# Nanobody substitutions against nucleoredoxin-like protein 2

The target is human nucleoredoxin-like protein 2 (NXNL2).

Target sequence: MVDILGERHLVTCKGATVEAEAALQNKVVALYFAAARCAPSRDFTPLLCDFYTALVAEARRPAPFEVVFVSADGSSQEMLDFMRELHGAWLALPFHDPYRHELRKRYNVTAIPKLVIVKQNGEVITNKGRKQIRERGLACFQDWVEAADIFQNFSV

Starting nanobody, numbered sequentially along the chain: QLQLVESGGGLVQPGGSLRLSCEASGFTFNDSAMGWYRQAPGKQRELVAFITYGGRTNYADSVKGRFTISRDNAKNTVYLQMNSLRPEDTAIYYCAAGEYDMWWPSGSTEVTFDYWGKGTPVTVSS

Co-folded model of the target and the binder:
Amino acid sequence: MVDILGERHLVTCKGATVEAEAALQNKVVALYFAAARCAPSRDFTPLLCDFYTALVAEARRPAPFEVVFVSADGSSQEMLDFMRELHGAWLALPFHDPYRHELRKRYNVTAIPKLVIVKQNGEVITNKGRKQIRERGLACFQDWVEAADIFQNFSV
Amino acid sequence: QLQLVESGGGLVQPGGSLRLSCEASGFTFNDSAMGWYRQAPGKQRELVAFITYGGRTNYADSVKGRFTISRDNAKNTVYLQMNSLRPEDTAIYYCAAGEYDMWWPSGSTEVTFDYWGKGTPVTVSS
């Protein structure tokens, strides 16, 4: 299970804190492992931003989808600058939350960027989210939402 | 699905030049690293060059200074300009596409090529 549904808090790029359970309830969750100094992460992040924006930020009926950035950055300032520069309007684990490291271990993330799509209980829908977005674009979300057993009206 | 179609191969004299092109089709070209491999008769396929979406390049030592890889993201095309060609450059040249990753925390980078063209032959002979 993704423990971000418990009593944890998440942050926005502006530093606002939100309750993870409320923000992620009844959504497909993408765990995004990346870092500002990782050139491959900087190549992919804008494409993930476009994907998220189309599904959530600019949709008339937003898709039940949320991204949680799990930073591998070396400092809070690097993490925040990266989010402000390239990320979409999604969420992140706080830099100082040691759970960042536990998630990397739990999902066996050894190379970044990595996009792991999970159900509410933390079960992996796919650990190839980056590849699926590259190959299928927005169409891949229909498979994710179906696998998560979520049935909501949204604009895709 | 991603498809890769090479062109520009042929017969050329030593010291001559060729420009290879590879046109990609697919929604995800913008995330792909693109590259060229070659395979000479009786030899293993070897990396010639690759270029990331962000423009970072890598060359085999045997071609540095003679070959230049470039990409035009608006046309979904990667190019290999081959100058000062030698008989040893004779091979089938394959376009490839894949993912550009970084091993963490070491920081080592890697490209894993998952998609391949059918190849275009290049012969350097007098």
């Amino acid at each position: 299970m993704v423990d971000i549904l418990g009593e944890r808090h998440l942050v926005t790029c502006k530093g606002a804190t939100v309750e993870a359970e409320a923000a992620l309830q009844n959504k497909v969750v993408a765990l995004y492992f990346a870092a500002a100094r990782c050139a491959p992460s900087r190549d992919f992040t804008p494409l993930l931003c476009d994907f998220y924006t189309a599904l959530v930020a600019e949709a008339r009926r937003p898709a039940p989808f949320e991204v949680v950035f799990v930073s591998a950055d070396g400092s809070s300032q690097e993490m925040l600058d990266f989010m402000r520069e390239l990320h979409g309007a999604w969420l992140a684990l706080p830099f100082h939350d040691p759970y960042r490291h536990e998630l990397r271990k739990r999902y066996n993330v050894t190379a970044i960027p990595k996009l792991v799509i999970v159900k509410q209980n933390g079960e992996v829908i796919t650990n190839k989210g980056r590849k699926q977005i590259r190959e299928r674009g927005l169409a891949c979300f229909q498979d994710w939402v179906e696998a998560a057993d979520i049935f909501q009206n949204f604009s895709v | 699905q991603l498809q890769l179609v090479e062109s520009g191969g042929g017969l050329v004299q030593p010291g001559g030049s060729l420009r290879l092109s590879c046109e990609a089709s697919g929604f995800t070209f913008n995330d792909s690293a693109m590259g060229w491999y070659r395979q000479a008769p009786g030899k293993q396929r070897e990396l010639v060059a690759f270029i990331t979406y962000g423009g970072r390049t890598n060359y085999a030592d045997s071609v540095k200074g003679r070959f230049t890889i470039s990409r035009d993201n608006a046309k979904n095309t990667v190019y290999l300009q081959m100058n000062s060609l030698r008989p040893e450059d004779t091979a089938i040249y394959y376009c490839a596409a894949g993912e550009y990753d970084m091993w963490w925390p070491s920081g080592s980078t890697e490209v894993t090529f998952d998609y391949w063209g059918k190849g275009t032959p290049v012969t350097v002979s007098s």

All structures and binding outcomes here are computed predictions, not measurements.

## Design 1: tyrosine in place of Thr52

Q: Does tyrosine in place of Thr52 favour binding or disfavour it?

A: Neither, the prediction suggests, so the starting nanobody remains the working design. Thr52, in CDR2, only grazes the target's Asp43, and tyrosine finds no lasting partner. Elsewhere, gains and losses may cancel: the binder's Thr28 trades hydrogen-bond partners, and its Asp101 loses a salt bridge to target Arg130.

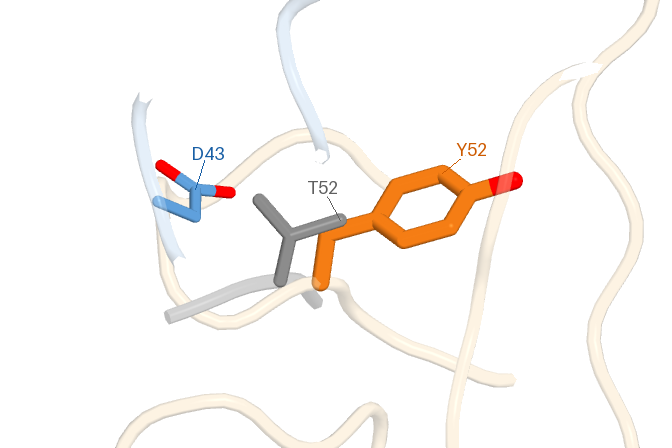
Tyrosine (orange) in place of Thr52 (gray), with the target's Asp43 (blue). Each close-up shows one of several predicted models, with close polar atoms joined by dashes; some don't hold up in repeat predictions, and the text doesn't count them.

## Design 2: alanine in place of Trp103

Q: Could you say whether alanine in place of Trp103 is a favourable change?

A: Yes, it is predicted to be favourable, and this becomes the working design. The CDR3 tryptophan rests against the target's Thr110 and Ala111, which alanine hardly reaches. However, the binder's Phe27, Asp31 and Tyr100 gain contact with target Glu135, Arg130 and Asp43 respectively, although its Asp101 loses the salt bridge. Removing the bulky ring may let the loops settle better.

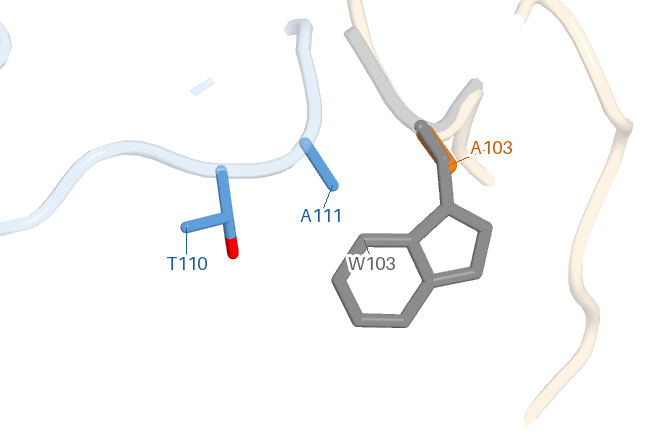
Alanine in place of Trp103, with the target's Thr110 and Ala111.

## Design 3: glutamine in place of Ser32, leucine in place of Arg56

Q: Is binding enhanced by glutamine in place of Ser32 together with leucine in place of Arg56?

A: No, predicted binding is essentially unaltered, and neither is kept. In CDR1, glutamine lies against the target's Arg134, which serine only brushes. In CDR2, leucine gives up the arginine's contact with target Ala39. The effects may offset each other, or both may be small.

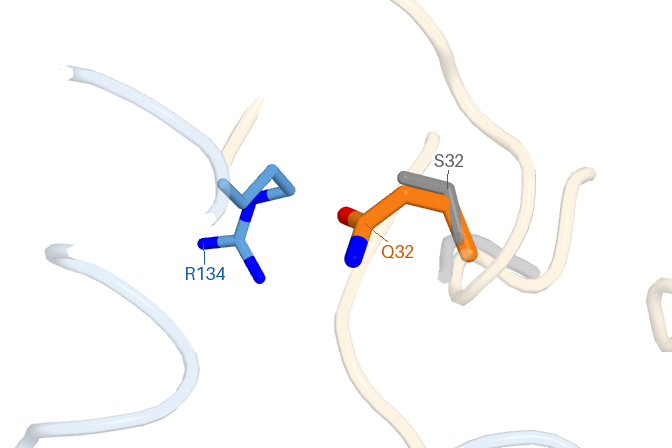
Glutamine in place of Ser32, with the target's Arg134.

## Design 4: leucine in place of Trp104, tryptophan in place of Thr109

Q: What is the expected effect of leucine in place of Trp104 with tryptophan in place of Thr109?

A: This CDR3 pair is expected to diminish binding and is set aside. Trp104 lies against the target's Ala35, Cys38, Ala72 and Ile112. Leucine keeps only Ile112 and the backbone hydrogen bond to target Thr110. Trp109 reaches target Ala39 and Pro40, whereas threonine has no stable contact. Leucine may underfill a largely nonpolar patch, but the two effects cannot be separated.

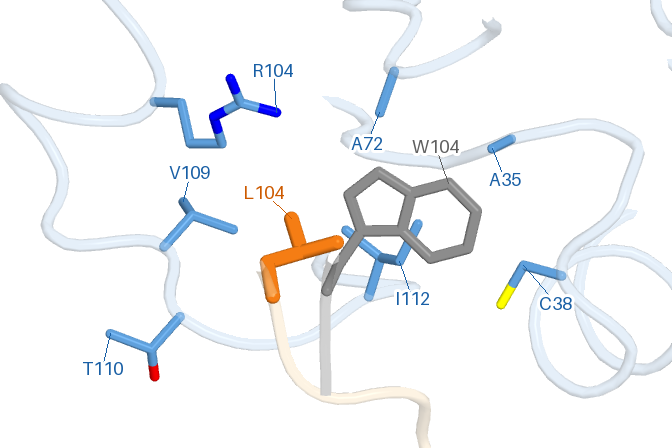
Leucine in place of Trp104, with target residues including Ala35, Cys38, Ala72 and Ile112.

## Design 5: tyrosine in place of Asp31, tryptophan in place of Thr109

Q: Does tyrosine in place of Asp31, with tryptophan in place of Thr109, favour binding or disfavour it?

A: The pair favours predicted binding, and both enter the working design. In CDR1, Asp31 touches the target's Phe44 and Leu47 and forms salt bridges with its Arg130 and Arg134. Tyrosine gives up the charge pairing but still lies against Leu47 and Arg134. Trp109 again covers target Ala39 and Pro40. Burying aromatic surface may outweigh the lost salt bridges, though neither substitution can be credited alone.

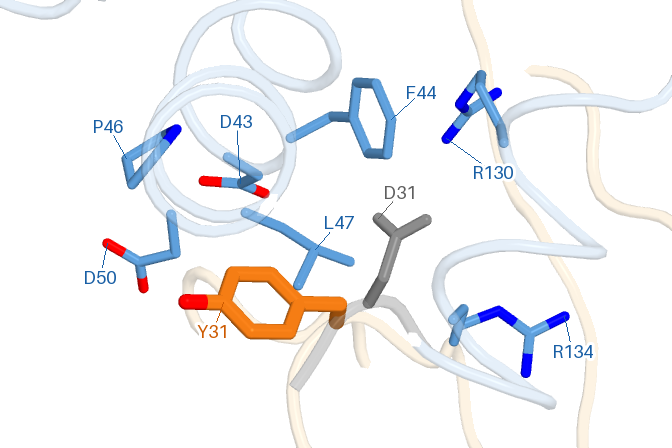
Tyrosine in place of Asp31, with target residues including Phe44, Leu47, Arg130 and Arg134.

## Design 6: histidine in place of Ser32

Q: Is histidine in place of Ser32 a favourable change?

A: No, it is predicted to be slightly unfavourable, so serine stays. Ser32 now hydrogen-bonds to the target's Arg134, and histidine keeps that bond while adding packing. The small cost may arise nearby, where the binder's Glu99 loses its hold on target Lys131.

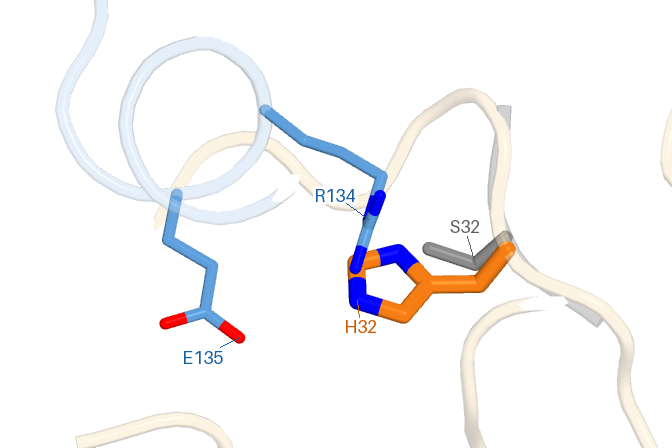
Histidine in place of Ser32, with the target's Arg134 and Glu135.

## Design 7: lysine in place of Tyr100

Q: Is binding enhanced by lysine in place of Tyr100?

A: No, predicted binding is greatly diminished, and tyrosine stays. This CDR3 residue sits against the target's Pro40 and Asp43, hydrogen-bonds to Asp43, and bonds through its backbone to target Arg130. Lysine yields no reliable model of the complex. Although it could in principle pair with aspartate, its flexible chain probably cannot replace a flat ring against proline.

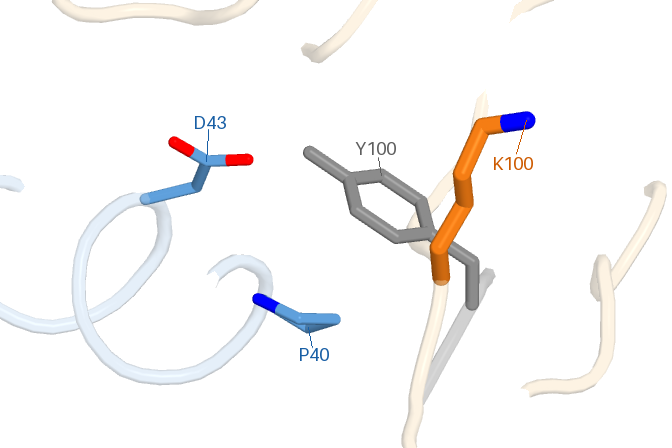
Lysine in place of Tyr100, with the target's Pro40 and Asp43.

## Design 8: tryptophan in place of Ser32

Q: In brief, what is the expected effect of tryptophan in place of Ser32?

A: It is expected to diminish binding and is not kept. Tryptophan presses against the target's Arg134 and Glu135 but lacks serine's hydrogen bond to Arg134. The backbone of the binder's Gly54 also loses its bond to target Asp43. Bulk without a hydrogen bond seems to suit this charged helix poorly.

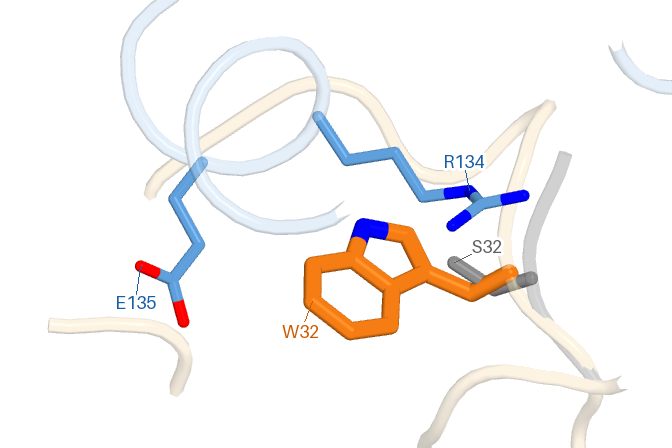
Tryptophan in place of Ser32, with the target's Arg134 and Glu135.

## Design 9: tyrosine in place of Ser32

Q: Does tyrosine in place of Ser32 favour binding or disfavour it?

A: It slightly favours predicted binding and joins the working design. Tyrosine exchanges serine's hydrogen bond to the target's Arg134 for packing there, and hydrogen-bonds to target Glu135. The binder's Glu99 also gains a salt bridge with target Arg130. A ring tipped with a hydroxyl may have just the reach to engage both neighbouring helix residues.

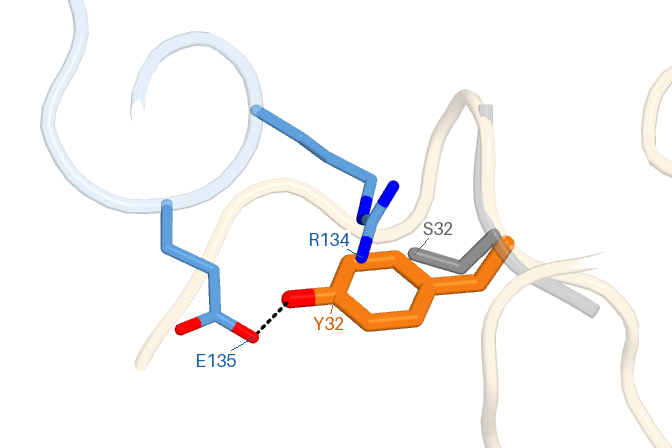
Tyrosine in place of Ser32, with the target's Arg134 and Glu135.

## Design 10: arginine in place of Tyr100

Q: Could you say whether arginine in place of Tyr100 is favourable?

A: No, it is predicted to be highly unfavourable, and the working design stands. The variant cannot be placed on the target with confidence, so its contacts are unknown. As with lysine, a long, positively charged side chain seems unable to reproduce tyrosine's fit against target Pro40 and Asp43.

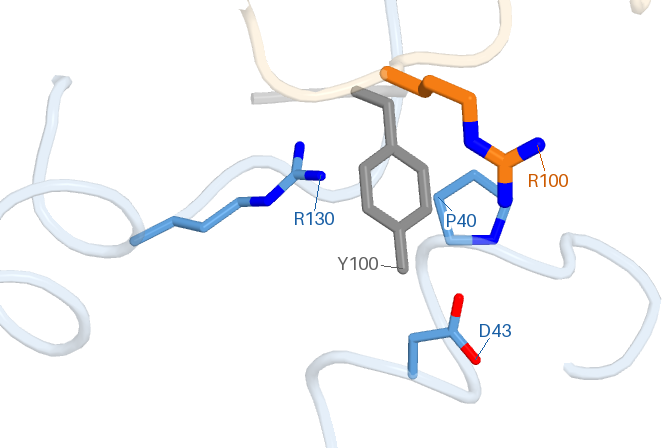
Arginine in place of Tyr100, with the target's Pro40, Asp43 and Arg130.

## Design 11: glutamine in place of Asn30

Q: Is binding enhanced by glutamine in place of Asn30?

A: No, modelled binding is diminished, so asparagine stays. Asn30, in CDR1, only skims the target's Arg134, and glutamine makes no persistent contact, so the local contacts do not explain the result. The cost may be indirect: in the binder's CDR2, Tyr53 gains hydrogen bonds, but Gly54 and Arg56 let go of target Asp43 and Ala39.

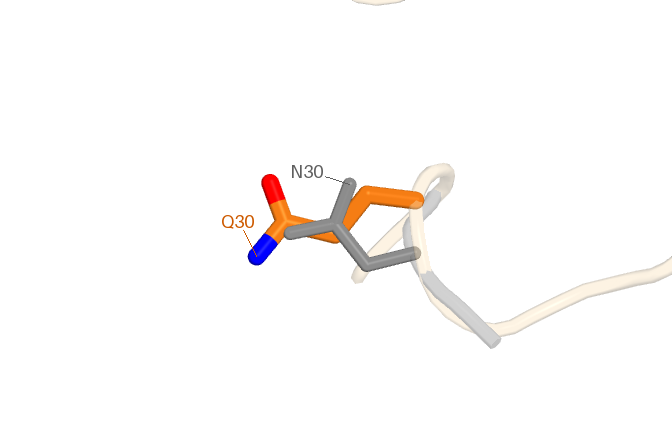
Glutamine in place of Asn30, with no target residue near enough to show.

## Design 12: tyrosine in place of Trp104

Q: What effect is expected from tyrosine in place of Trp104?

A: It is expected to diminish binding, and tryptophan stays. Trp104 now nestles against the target's Ala35, Arg37, Cys38 and Ile112 and hydrogen-bonds to the backbone of its Ala72. Tyrosine keeps the backbone bond to target Thr110 but rests only on target Ala72 and Arg104. The binder's Gly54 bond is lost too. These target loops appear to prefer tryptophan's broader ring system and its NH donor.

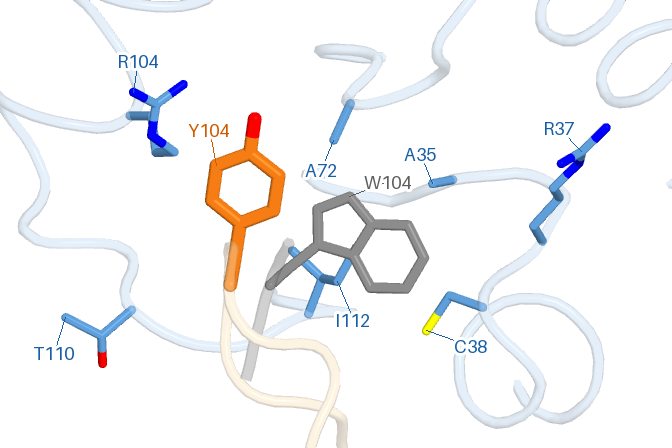
Tyrosine in place of Trp104, with target residues including Ala35, Cys38, Ala72, Arg104 and Ile112.

## Design 13: tyrosine in place of Glu99, glutamine in place of Trp104

Q: Does tyrosine in place of Glu99, with glutamine in place of Trp104, favour binding or disfavour it?

A: The pair strongly disfavours predicted binding, and neither is kept. It strips CDR3 of both the charge that pairs with the target's Arg130 and Arg134 and the large ring beside target Cys38. No trustworthy bound arrangement emerges, and either loss, or both, could be responsible.

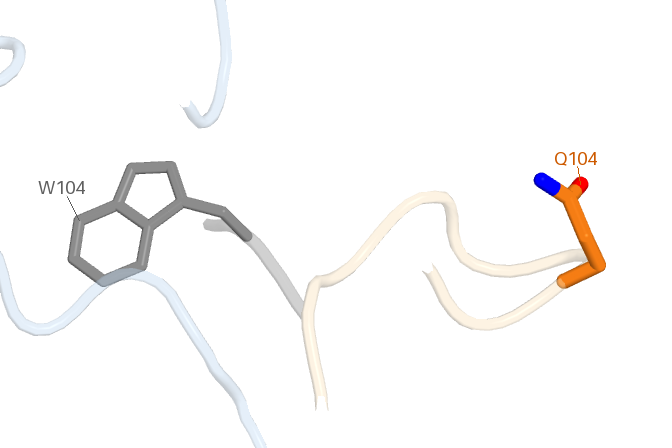
Glutamine in place of Trp104, with the old binder laid onto the new pose and no target residue near enough to show.

## Design 14: arginine in place of Asn30

Q: Is arginine in place of Asn30 a favourable change?

A: No, it is predicted to be unfavourable and is not kept. Arginine loses asparagine's faint contact with the target's Arg134 and finds no stable replacement. The binder's Phe27 gains packing along target Arg134 to Arg136, but its Gly54 loses the bond to target Asp43. As with glutamine here, the cost may be indirect.

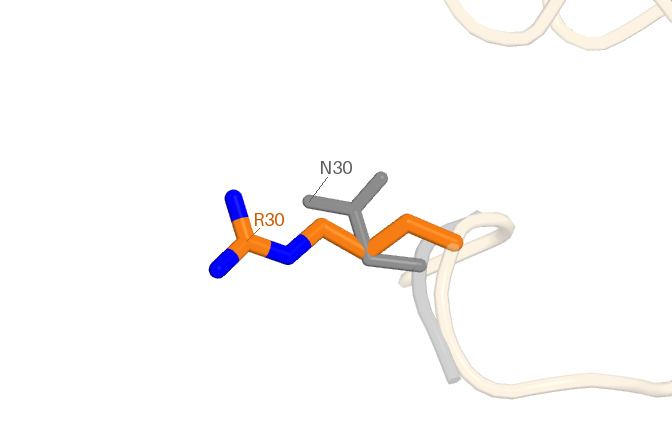
Arginine in place of Asn30, with no target residue near enough to show.

## The resulting nanobody

Design 9 is the best overall, with far better predicted binding than the start and a confidently modelled interface. It carries tyrosine in place of both Asp31 and Ser32, alanine in place of Trp103, and tryptophan in place of Thr109.

Final sequence: QLQLVESGGGLVQPGGSLRLSCEASGFTFNYYAMGWYRQAPGKQRELVAFITYGGRTNYADSVKGRFTISRDNAKNTVYLQMNSLRPEDTAIYYCAAGEYDMAWPSGSWEVTFDYWGKGTPVTVSS

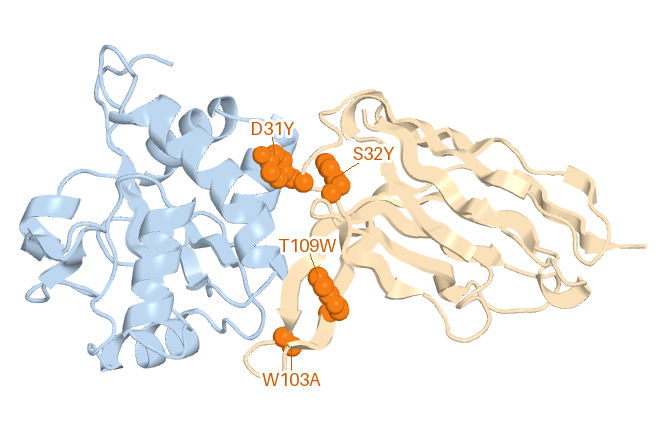
The whole final complex, with the target pale blue, the binder pale orange and side chains that differ from the start as orange spheres.

## What NXNL2 wants from a binder

The predictions favour an interface carried mainly by CDR3. Tyr100 lays a hydrogen-bonding ring against the target's Pro40 and Asp43, Trp104 fills the patch around target Cys38 and Ile112, and acidic Glu99 pairs with target Arg130 and Arg134. The binder's Met102 and Trp104 also bond backbone to backbone with target Ile112 and Thr110.

Around this core, the predictions favour small alanine over tryptophan at binder position 103 and, slightly, tyrosine at 32. Aromatic residues at 31 and 109 are supported only as a pair.

They argue against lysine or arginine at binder position 100, smaller side chains at 104, tryptophan or, mildly, histidine at 32, and longer side chains at 30. Several designs with weaker predicted binding also lose the bond from the binder's Gly54 backbone to target Asp43, so that contact seems worth preserving.